# Mutational analysis of a minibinder against a DinB superfamily protein

The starting design was a helical minibinder of 84 residues, modelled with its first and third helices against a DinB superfamily protein from Planctomycetia.

Target sequence: MSQRLRDALDSLRFARAYSLPLIDSFAPDEWFTMPPGGVTHLAWQVGHLAMAQYRMCIERVRGVRPEDAELIAPDVLALFVRESVPDPDPGRYPNPAELRAVLDRVNERVLADLADWPDADLDGPPAMTSHKYAKTKLECVRWCAAHEMLHAGQIGLLRRMLGRPALW

Starting design: NIIKKMKKILKKAQKIGKKLKKAKKKDKKDSKVKKKMKKLKKELKKLIKELKKVKKDNDDKDGEDLYELILNYRKALLASVKKN

Helix 3 supplied most of the interface, running from target E83, past L77 and A78, to V64, R65 and P66. Helix 1 lay alongside, meeting target E70, P74 and D75. All structures and binding changes were computed by a predictive model, not measured. Each step mutated the working design, the best binder so far, and only improvements were carried forward.

1. The first step evaluated Q14M in helix 1, where the glutamine rested on target P74 and D75 and hydrogen-bonded to the latter. This binder was predicted to bind more strongly and became the working design. Methionine kept both contacts without the hydrogen bond, suggesting that nonpolar coverage of the proline mattered more.

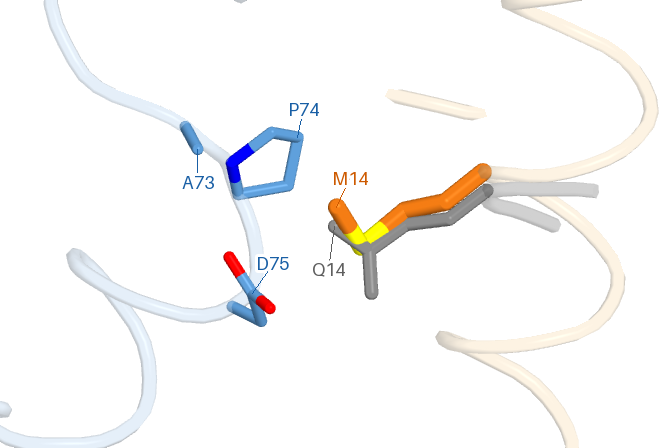
Q14M beside target P74 and D75, with the old side chain gray, the new one orange and target residues blue. These views use one predicted model apiece and draw its polar contacts as dashes; the description keeps to bonds found in a majority of the models.

2. The binder was changed by K24R and N72F. K24 had no lasting target contact, whereas N72, in helix 3, hydrogen-bonded to target E59 and T129 and touched M128. A large predicted impairment followed, and the binder could not be placed reliably. Phenylalanine cannot make those hydrogen bonds, a plausible cause, although neither mutation was isolated.

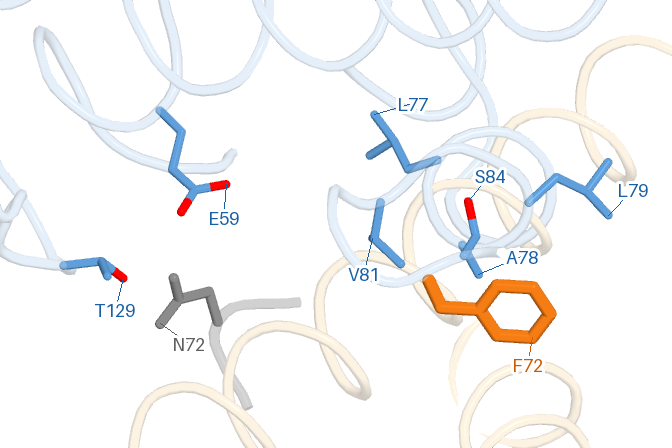
N72F laid onto the earlier pose, near target E59, L77 and T129.

3. N72I and K75Y replaced the same asparagine and a helix 3 lysine that leaned on target M128. The variant was dropped, its predicted binding far worse. No dependable arrangement emerged. Loss of the asparagine's amide may again have been responsible, but the tyrosine could also have contributed.

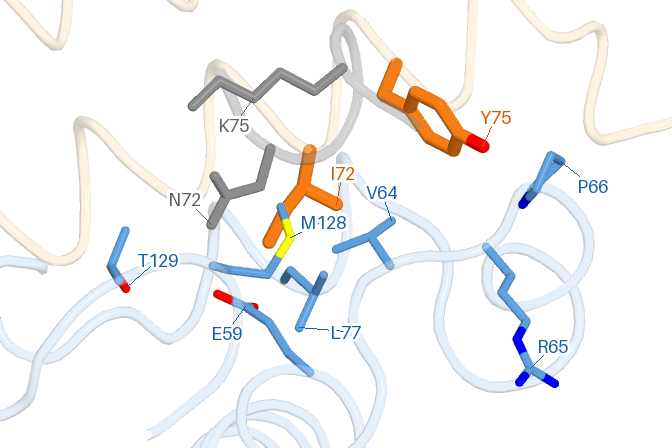
N72I and K75Y near target E59, M128 and T129.

4. This step concerned L10F and L20K in helix 1. L10 sat against target P74 and D75, while L20 had no regular partner on the target. The pair hurt predicted binding severely and left the pose uncertain. The ring may have crowded the interface, or the lysine may have disturbed the binder's own packing.

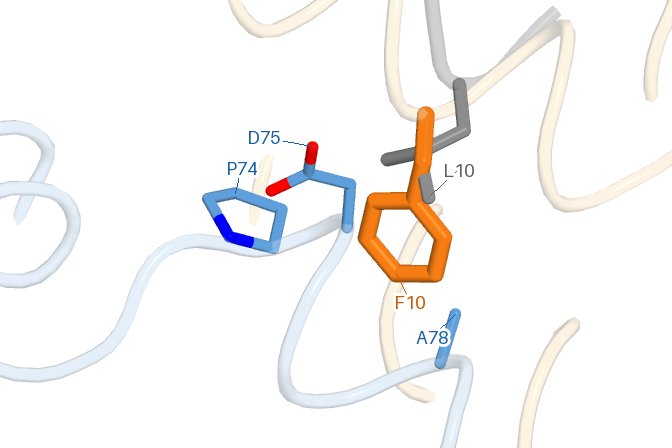
L10F near target P74, D75 and A78.

5. K75R and S80V were evaluated together in helix 3, where K75 touched target M128 and S80 grazed target P66. This binder was predicted to bind far more weakly than the working design. It had no trustworthy pose, and the modest original contacts did not explain so large a loss.

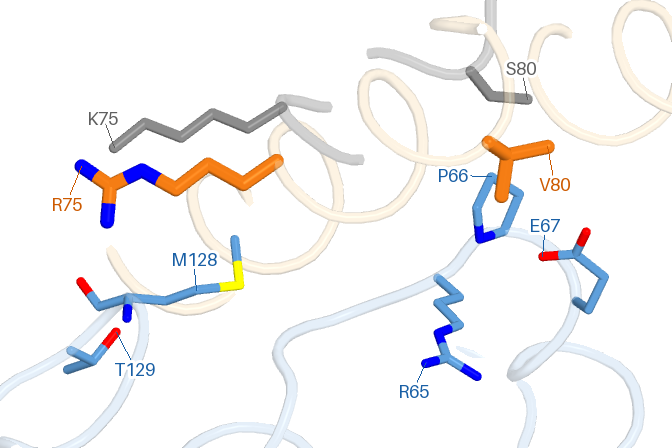
K75R and S80V laid onto the earlier pose, near target P66 and M128.

6. The binder was changed by L69P, at a helix 3 leucine lying against target L77. The predicted result was severe impairment, with no convincing placement. Proline lacks the backbone hydrogen that a helix needs, so it probably distorted the main binding helix while also removing a hydrophobic contact.

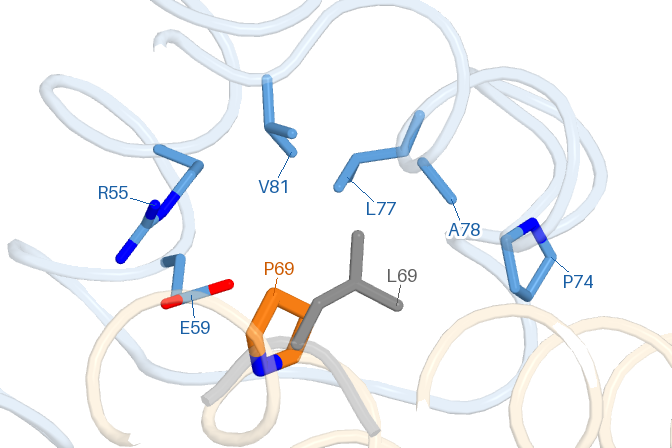
L69P near target R55, L77 and A78.

7. K21L removed a helix 1 lysine that formed a salt bridge with target E70. The variant brought neither gain nor loss in predicted binding and was set aside. The leucine met target P66, and binder K11 gained a salt bridge to target D75, which together may have offset the lost pairing.

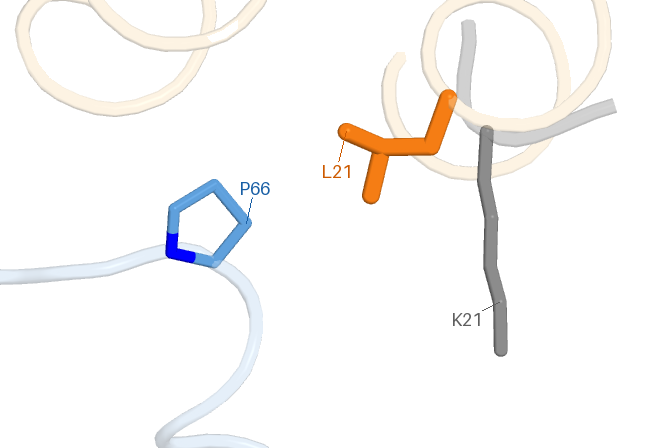
K21L beside target P66, with the old binder laid onto the new pose.

8. Next came L69N, again at the leucine facing target L77. It hurt predicted binding greatly. The asparagine hydrogen-bonded to target R55 and the backbone of P74, and the pose shifted. Despite new contacts elsewhere, binder M14 left target P74 and D75, and binder K21 lost target E70. A hydrophobic side chain at position 69 appeared to hold the binder in register.

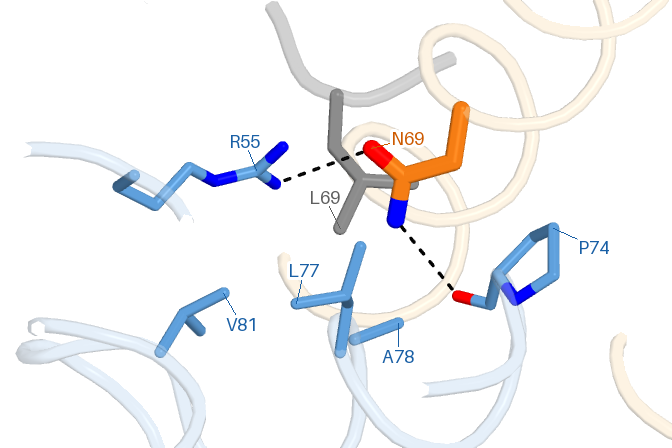
L69N near target R55, P74 and L77.

9. D60G, in the loop before helix 3, was evaluated with R74L, within that helix. Neither original residue touched the target consistently. This binder was predicted to bind more strongly and became the working design. The new residues also stayed off the target, while binder L69 regained target A78 and binder K75 lost target M128. These contacts did not explain the gain, which may have arisen indirectly from either mutation.

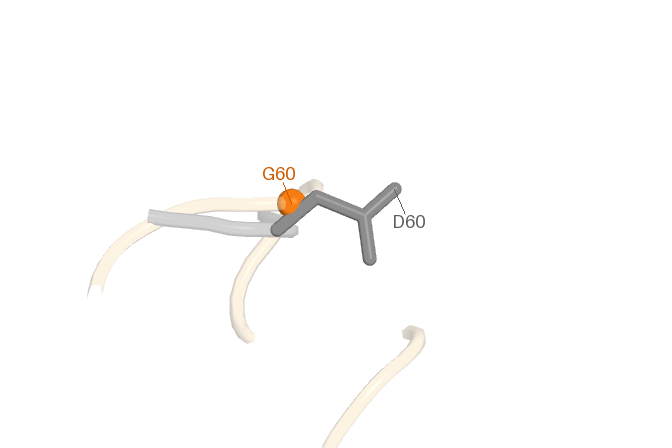
D60G, with no target residue close enough to be drawn.

10. The binder was changed by K21L and L69I, replacing the lysine paired with target E70 and the leucine resting on target L77 and A78. No net effect on binding was predicted. L21 reached target P66 and E67, and I69 lay against target R55 and L77. Salt bridges from binder K24 to target E67 and binder D65 to target R55 possibly compensated for the lost contacts.

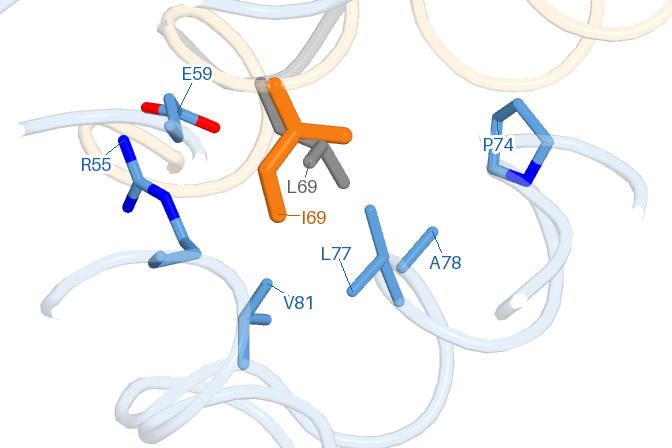
L69I near target R55, L77 and A78.

11. I70V shortened a helix 3 residue with no persistent target contact. The variant was predicted to bind about as well as the working design. Valine likewise stayed clear of the target, and the binder apparently tolerated the smaller side chain.

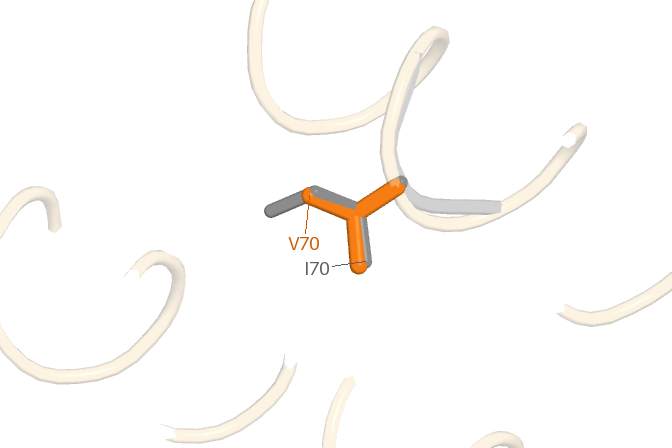
I70V, with no target residue near enough to appear.

12. This step concerned K7L, at a helix 1 lysine lacking a stable target partner, and K21L, at the lysine bridging to target E70. The pair left predicted binding essentially unchanged. L7 only brushed target A78, while L21 met target P66 and E67. Binder L20 also reached P66, and both salt bridges from step 10 reappeared, suggesting another even exchange.

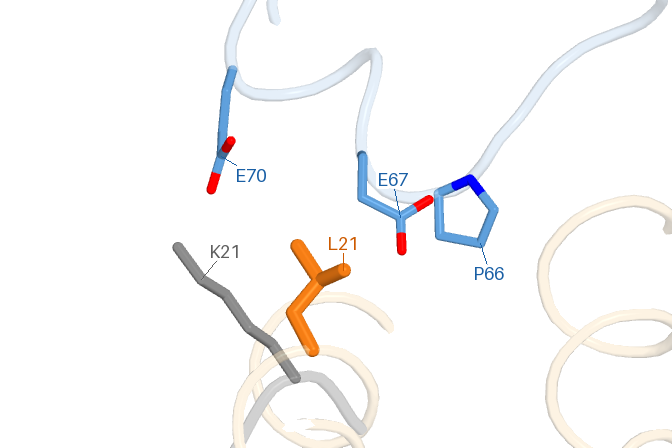
K21L near target P66, E67 and E70.

13. E64Y and A76L were evaluated in helix 3. E64 made a backbone hydrogen bond with target E83, and A76 nestled against target V64 and R65. This binder was predicted to bind more weakly. Y64 rested on target E83 without the hydrogen bond, and L76 added target P66. Salt bridges formed elsewhere, but binder L10 lost target D75 and binder K21 lost target E70. Added bulk at either site may have displaced helix 1.

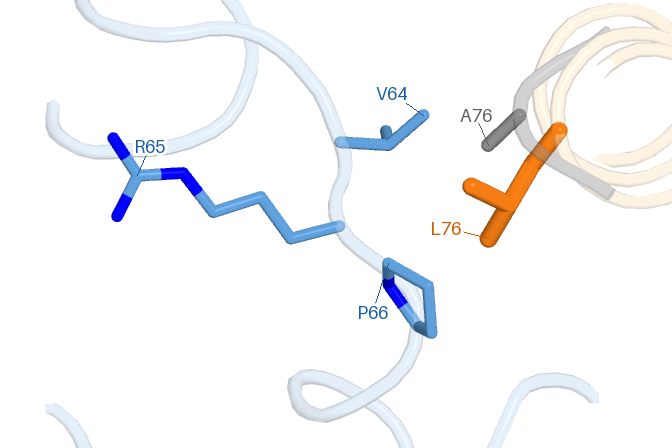
A76L near target V64, R65 and P66.

14. The binder was changed by K7L alone, where the lysine had no sustained contact with the target. The prediction showed no net effect on binding. Leucine merely skimmed target A78, probably burying too little surface to matter.

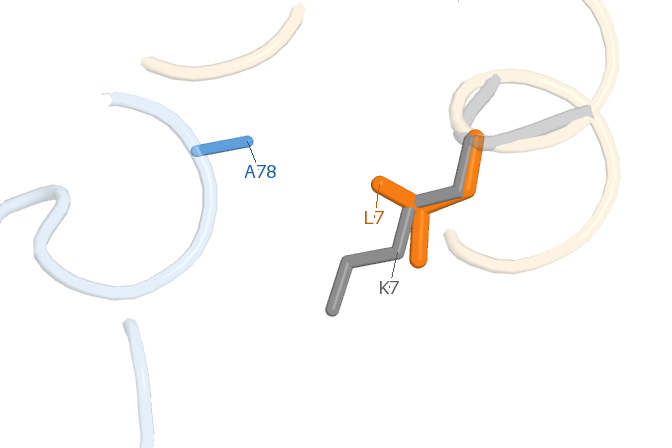
K7L beside target A78.

15. A76R replaced the alanine next to target V64 and R65. The variant was dropped, with far worse predicted binding. Arginine additionally reached target P66, D68 and A69, but binder N72 lost its hydrogen bond to target T129, and binder L10 and L69 lost target D75 and A78, respectively. The long side chain probably pushed the binder out of its close fit.

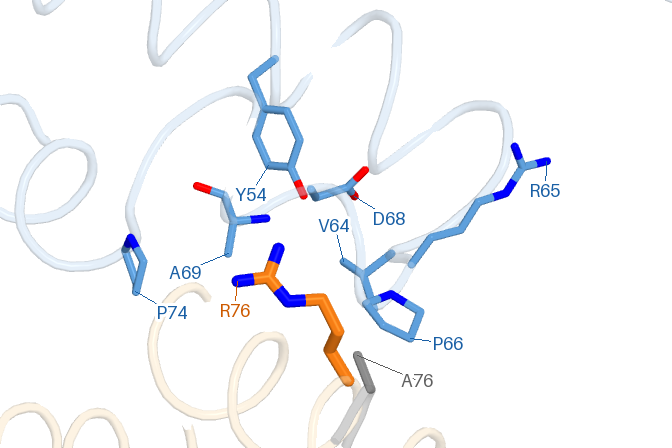
A76R among target V64, R65, P66, D68 and A69.

16. Next came K4D, at a helix 1 position with no regular target contact, and L69I, at the leucine on target L77 and A78. They made no appreciable difference to predicted binding. D4 stayed off the target, I69 traded target A78 for R55, and binder D65 paired with that arginine. The charge reversal was probably too remote to matter.

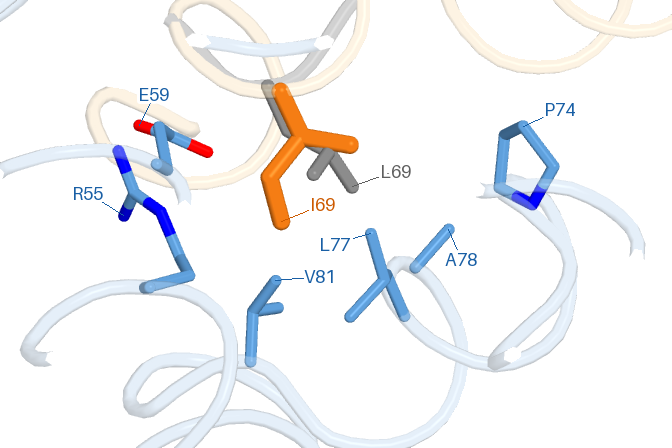
L69I with target R55, L77, A78 and V81.

17. L69I was evaluated alone, replacing the same leucine against target L77 and A78. This binder was predicted to bind about as strongly as the working design. Isoleucine again touched target R55 and L77, and binder D65 again bridged to R55. Unlike proline or asparagine, it seemed to preserve the necessary hydrophobic packing.

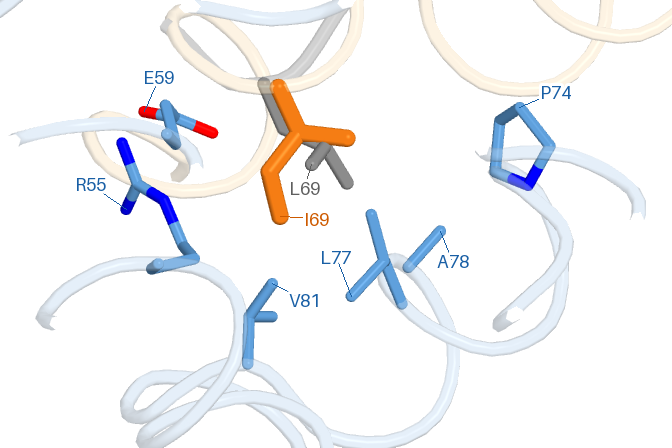
L69I surrounded by target R55, P74, L77 and A78.

The best design overall came from step 9 and carried Q14M, D60G and R74L. Its interface was modelled with confidence, and it was predicted to bind better than the starting design.

Final design: NIIKKMKKILKKAMKIGKKLKKAKKKDKKDSKVKKKMKKLKKELKKLIKELKKVKKDNDGKDGEDLYELILNYLKALLASVKKN

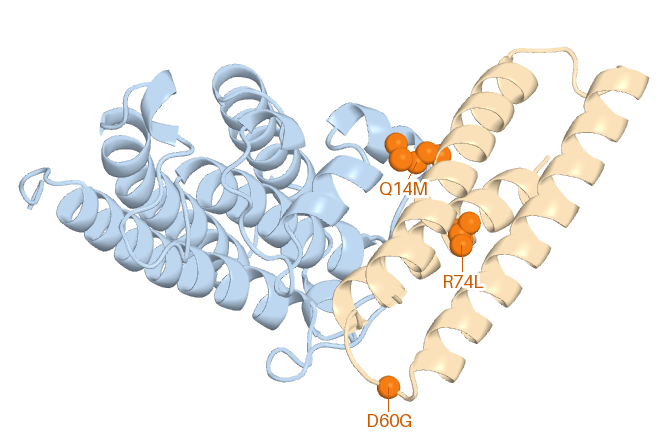
The final complex, with the target pale blue, the binder pale orange and side chains that differ from the start as orange spheres.

For this target, the predictions favored nonpolar coverage of P74, L77 and A78, supplied by binder L10, M14, L66, L69 and Y73. Methionine was preferred to glutamine at position 14, and position 69 accepted leucine or isoleucine but not proline or asparagine. Polar contacts surrounded this patch: binder N72 with target E59 and T129, binder E68 with target R55, and the backbone of binder residues 63 to 65 with target E83. Of these, N72 seemed worth preserving, although it was only replaced alongside other mutations.

The predictions also favored a small residue at binder position 76, against target V64 and R65, and the pairing of G60 with L74 away from the interface. Binder positions 7 and 21 accepted either lysine or leucine. The changes to avoid were those that disturbed the seating of helix 3, even when they added contacts.